Side-chain swaps in a minibinder against a PsbP C-terminal domain-containing protein

The target was a PsbP C-terminal domain-containing protein from Bacteroidota.

Target sequence: MKTTVTSLLFIASLFMSTTIFAQSTMKEYKAGHTFNISLPDYMSKTADLNSSAAIQYKNVVKDIYGVVIFDTKEELKLLEMNYTSTNEFYEDFIKDFLKDEEKRSVSAPKSTKKGDISFIEVEATYFDKEINNTIYYLIGVVETKTAFYKVLSWASIDNKDKYKADFQKILYSIKE

Starting binder sequence: MRYEDLSPEDREIYREAYSEAEKSFRKIKADSGSGYESGSGSLSDEDRELFERLLSFFLKQVEIAPPPRRR

All structures and binding outcomes described here are predictions drawn from modelled interfaces, and none was measured.

1. Computationally, the binder carrying F57L and R71Y bound less well than the starting design, the first incumbent. Phe57, in the binder's second helix, had rested against Asp71, Leu76, Leu79 and Met81 of the target, while Arg71, at the end of the binder's tail, had formed a salt bridge with the target's Glu130. The variant could not be placed reliably on the target, so its contacts were unknown. Losing either the aromatic ring or the charge might have been responsible, and both swaps were dropped.

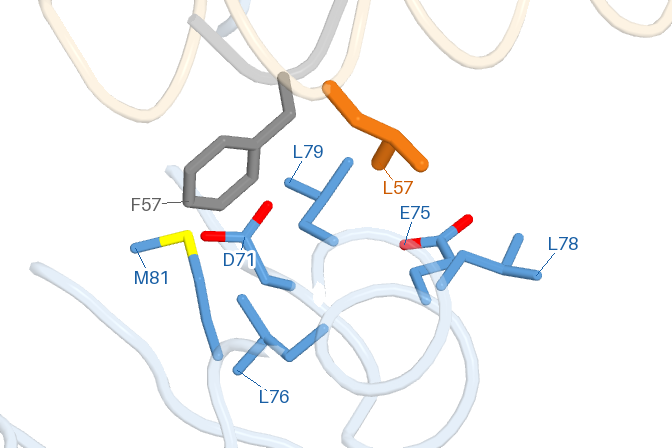
The F57L site with target residues Asp71, Leu76, Leu79 and Met81; in the close-ups, the old side chain is gray, the new one orange and the target's residues blue. Each close-up shows one of several predicted models, with close polar atoms joined by dashes; the description keeps to bonds found in a majority of the models.

2. As a variant of the incumbent, F57L alone was predicted to be a weaker binder. Again no dependable model of the complex emerged, even with the binder's Arg71 in place. Leucine is hydrophobic, but it lacks the reach and flat face of phenylalanine, and it probably could not cover the greasy patch formed by the target's Leu76, Leu79 and Met81. Phe57 was retained.

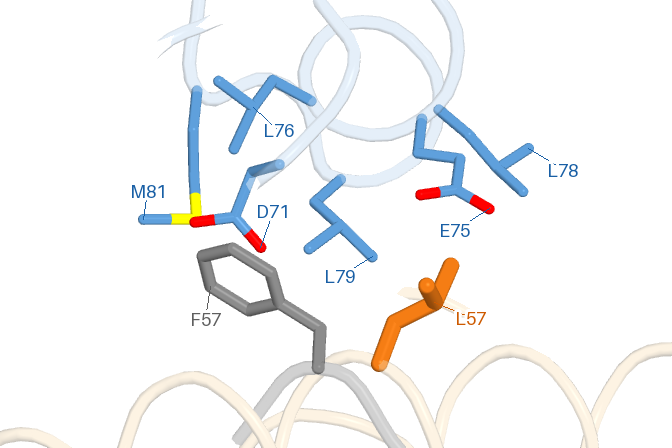
The F57L site, with Asp71, Leu76, Leu79 and Met81 of the target.

3. For the E63D variant, the modelled strength of binding stayed about the same. Glu63, in the binder's second helix, had hydrogen-bonded to Ser51 and Ser52 in a target loop, including the backbone of Ser51. Aspartate, shorter by one carbon, instead made a backbone hydrogen bond with the target's Asn50. This polar loop apparently offered more than one acceptable arrangement, and the incumbent kept Glu63.

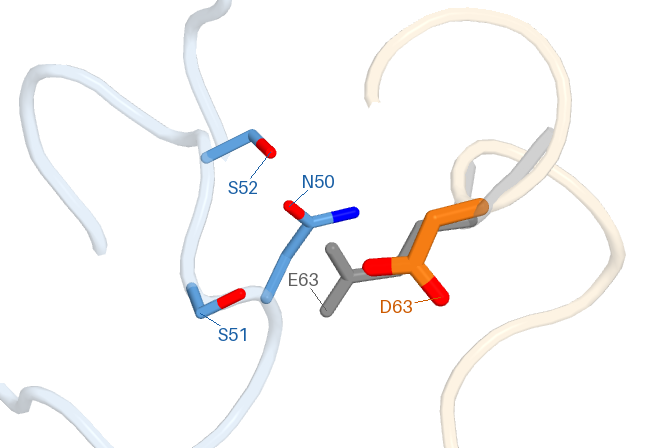
The E63D swap beside target residues Asn50, Ser51 and Ser52.

4. The combination of D31E and F57L was predicted to leave the binder less able to bind the target. Asp31, in the binder's first helix, had lain close to the like charge of the target's Glu80, and glutamate kept that negative charge. The model gave no trustworthy placement from which to read new contacts. Since F57L alone had behaved this way, the trial revealed little about D31E, and neither swap was kept.

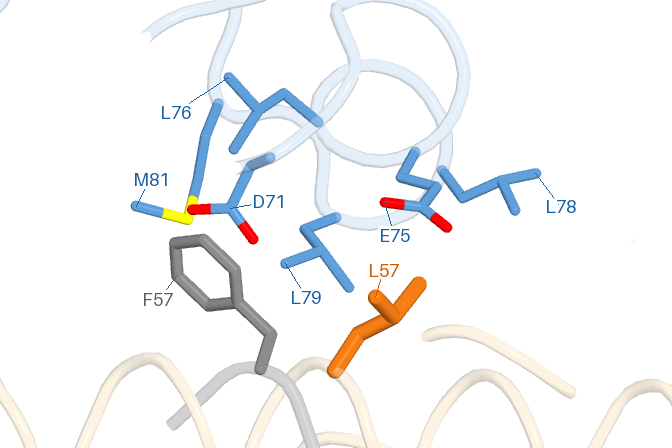
The F57L site, shown with the target's Asp71, Leu76, Leu79 and Met81.

5. Versus the incumbent, the A65S variant was probably the stronger binder. Ala65, late in the binder's second helix, had only grazed Phe97 and Leu98 in a target loop, and serine only grazed Phe97. Elsewhere, the binder's Ile64 lost its packing against the target's Lys150, as did Pro67 against Trp154. A hydroxyl can suit a site near exposed backbone, but these contacts did not explain the gain. A65S was carried forward.

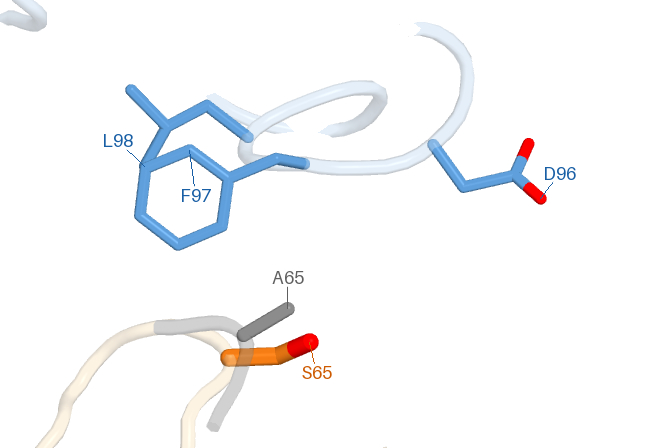
The A65S swap next to target residues Asp96, Phe97 and Leu98.

6. Applied together, D31R and Q61K were predicted to benefit binding. At binder position 31, arginine turned the like-charge pairing with the target's Glu80 into a salt bridge. In the binder's second helix, Gln61 had hydrogen-bonded to the target's Lys150, whereas lysine bridged to Asp92, at the price of lying near the positive Lys95. The binder's Ile64 also regained contact with Lys150, while Glu63 stopped packing against the target's Ser51. Better charge matching was a plausible reason for the gain, although the share of each swap was unknown. Both entered the incumbent.

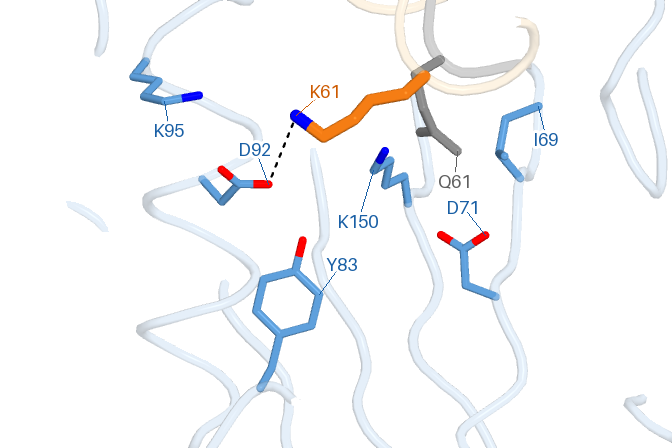
The Q61K swap among the target's Asp71, Asp92, Lys95 and Lys150.

7. In the calculations, the binder carrying K61D compared unfavorably with the incumbent. The salt bridge from the binder's Lys61 to the target's Asp92 disappeared. Aspartate paired with the target's Lys150 instead, but also came close to the negative Asp71. The binder shifted on the target, and its Ile64 lost contact with Lys150. Although both charges were available nearby, the site seemed better served by a long, positive side chain than by a short acid. Lys61 stayed.

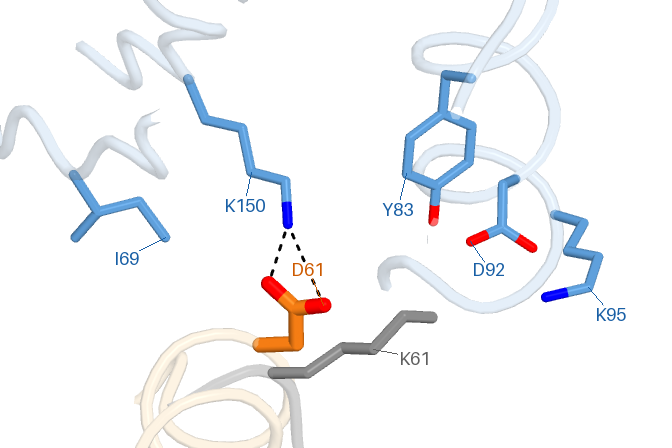
The K61D swap, with target residues Tyr83, Asp92, Lys95 and Lys150.

8. The variant combining K61P and I64V was predicted to be a far weaker binder than the incumbent. The binder's Lys61 had bridged to the target's Asp92, and its Ile64 had packed against Ile69, Phe93, Lys150 and Leu152. No credible bound arrangement was found for the variant. Proline removes the charge and cannot donate a backbone hydrogen bond, so it may have distorted the second helix, though this trial could not separate its effect from that of the smaller valine. Both swaps were discarded.

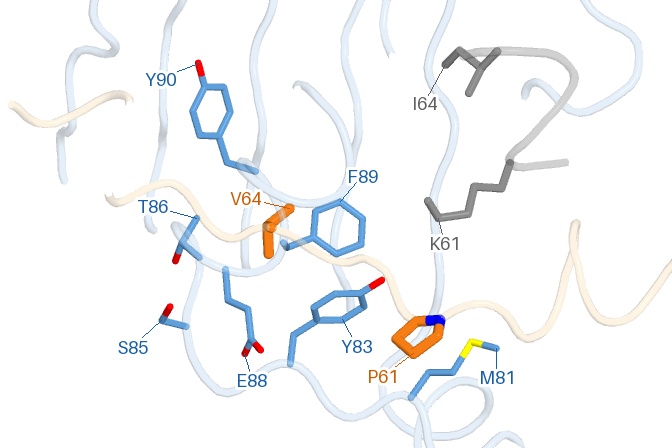
The I64V and K61P variant laid onto the earlier design's pose, with target residues including Met81, Tyr83, Phe89 and Tyr90.

9. For I64V alone, the computed strength of binding was roughly unchanged. Valine at binder position 64 still packed against Ile69 on a target strand, but no longer against Phe93, Lys150 or Leu152. Those further contacts therefore seemed dispensable, and the large loss in the previous trial probably came from the proline, alone or together with valine. The incumbent kept Ile64.

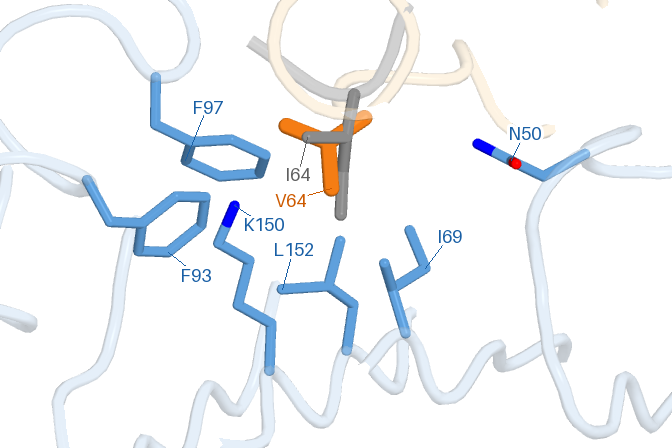
The I64V swap amid the target's Ile69, Phe93, Lys150 and Leu152.

10. The S32R swap was expected to leave the binder better able to bind the target. Ser32, in the binder's first helix, had made no consistent contact, whereas arginine reached the target's Glu80 and formed a salt bridge. That loop residue was already paired with the binder's Arg31, and its carboxylate could apparently accommodate another long, positive partner. This single swap gave the clearest evidence for the value of engaging Glu80, and it was carried forward.

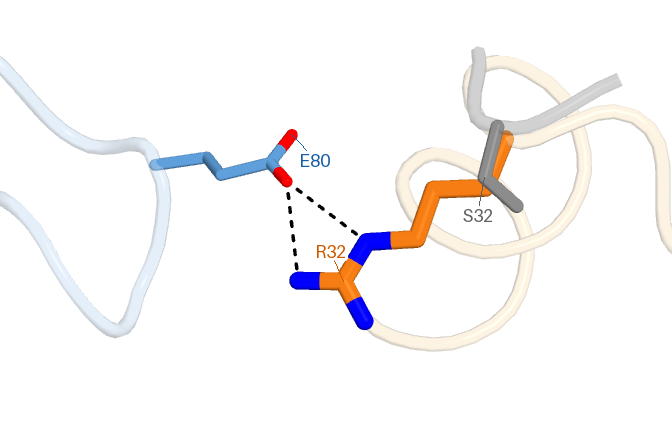
The S32R swap and the target's Glu80.

11. Against the incumbent, the variant with R32K and S65D was probably the weaker binder. Lysine at binder position 32 kept the positive charge but only brushed the target's Glu80, perhaps because it lacks arginine's reach and broad hydrogen-bonding head. The binder's Ser65 had by this stage packed against the target's Phe97 and hydrogen-bonded to the backbone of Leu98. Aspartate did neither, and made only glancing contact with the target's Asp96, itself an acid. Either swap could have caused the loss, and neither was kept.

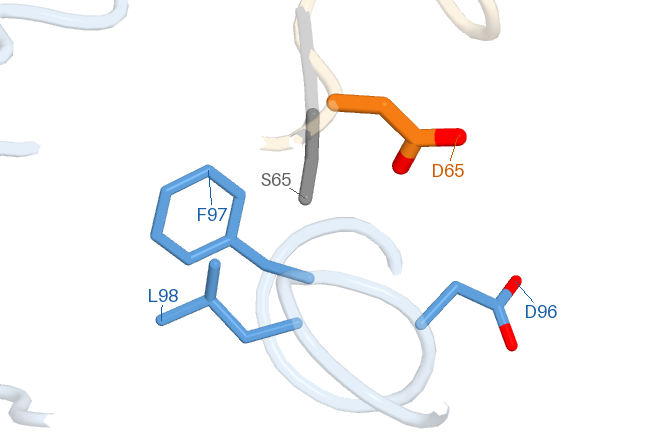
The S65D swap beside Asp96, Phe97 and Leu98 of the target.

12. Introduced together, I28V, S65N and P66M were predicted to be beneficial for binding. Val28, in the binder's first helix, packed against the target's Glu80 as isoleucine had. Asn65 lay against the target's Asp96 and Phe97, with its own backbone hydrogen-bonded to that of Leu98. At the start of the binder's tail, Pro66 had lightly touched the target's Glu101, and methionine lightly touched Leu98. The binder's Pro67 gained packing on Glu101 and lost it on Tyr137, while Glu63 lost its hydrogen bond to Ser52 and Ile64 its contact with Lys150. Replacing a rigid proline may have let the tail settle differently, but no single swap could be credited. All three joined the incumbent.

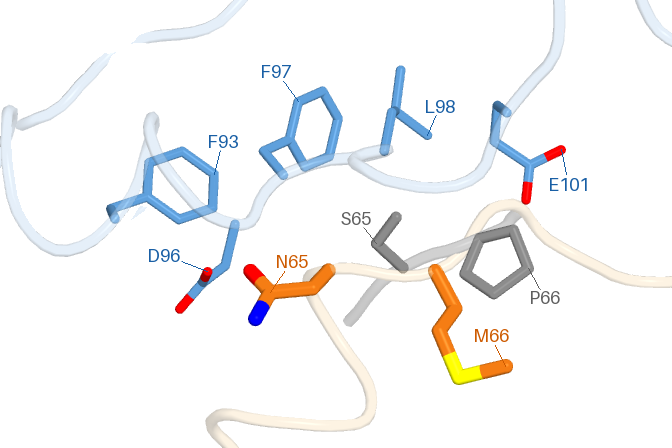
The S65N and P66M swaps, with target residues Asp96, Phe97, Leu98 and Glu101.

13. Computationally, the binder carrying N65S bound comparably to the incumbent. Serine lost the packing against the target's Phe97 but kept both the contact with Asp96 and the backbone-to-backbone hydrogen bond with Leu98. The binder's Ile64 also gained packing against the target's Phe93. Either small, neutral polar residue thus appeared adequate, which suggested that the preceding gain owed more to I28V, P66M or both. Asn65 remained.

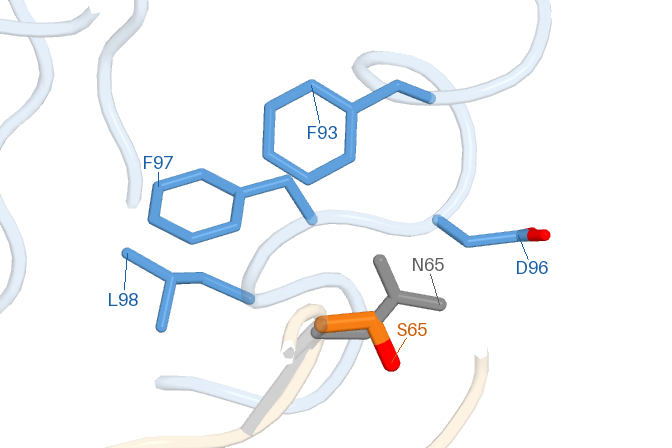
The N65S swap near the target's Phe93, Asp96, Phe97 and Leu98.

14. As a variant of the incumbent, R11Q was predicted to be about equally effective. Neither arginine nor glutamine at this position in the binder's first helix made lasting contact with the target, which probably explained the indifference to charge. A salt bridge appeared elsewhere, between the binder's Arg70 and the target's Asp128, without evident benefit. The swap was not adopted.

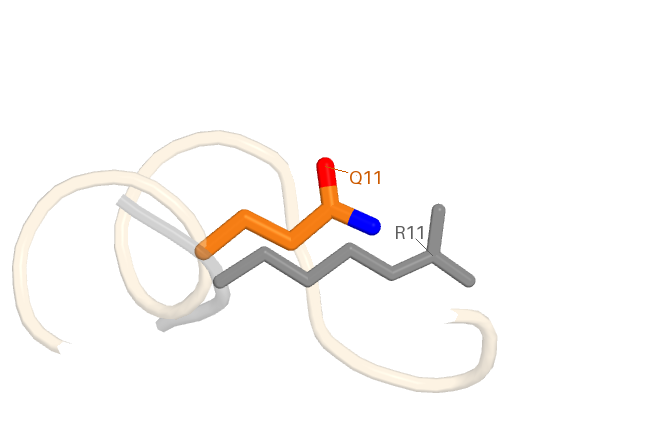
The R11Q swap, with no target residue close enough to be drawn.

15. For the variant with R32V and E63I, the predicted strength of binding fell. Valine at binder position 32 gave up the salt bridge to the target's Glu80 and found no steady contact. The binder's Glu63 had packed against the target's Asn50 and Ser51 and hydrogen-bonded to the latter, whereas isoleucine scarcely reached Asn50. Both swaps put hydrocarbon where a polar partner had been engaged. The earlier S32R result suggested a cost at position 32, but the effect of E63I was not isolated. Neither was kept.

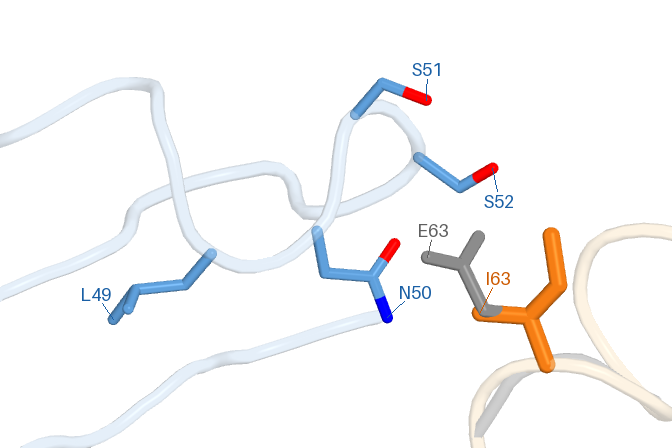
The E63I swap beside target residues Leu49, Asn50, Ser51 and Ser52.

The best design overall was the incumbent established in trial 12. It differed from the start by I28V, D31R, S32R, Q61K, A65N and P66M, and was predicted to bind far better, with a confidently modelled interface.

Final binder sequence: MRYEDLSPEDREIYREAYSEAEKSFRKVKARRGSGYESGSGSLSDEDRELFERLLSFFLKKVEINMPPRRR

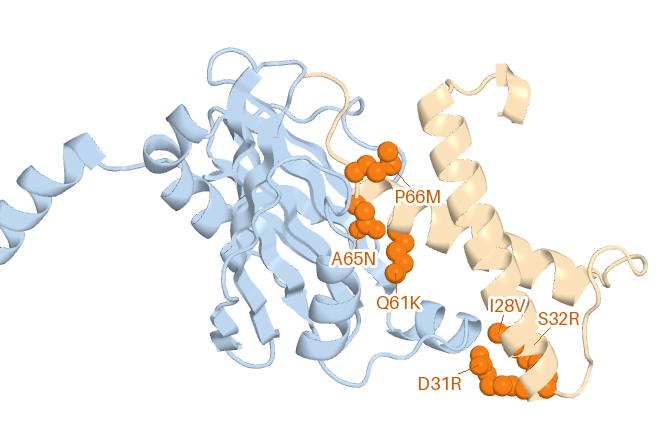
The whole final complex, with the target pale blue, the binder pale orange and the side chains that differ from the start as orange spheres.

Taken together, the predictions favored a large aromatic residue at binder position 57, covering the target's Leu76, Leu79 and Met81, with the binder's Leu54 and Phe58 packed alongside. Around this hydrophobic patch, they favored positive side chains facing the target's acids: arginine at position 32 for Glu80 and, as a jointly introduced pair, arginine at 31 for Glu80 and lysine at 61 for Asp92. The binder's Arg53 and Lys60 followed the same pattern with the target's Glu75 and Asp71, although neither was varied.

The models allowed more latitude toward the end of the second helix. Either acid served at binder position 63, isoleucine or valine at 64, and serine or asparagine at 65, beside the target's Asp96, Phe97 and Leu98. They argued against leucine at 57 and against aspartate or, most likely, proline at 61. On the less certain evidence of paired swaps, they also discouraged replacing Arg32, placing a hydrophobic residue at 63 or putting an acid at 65.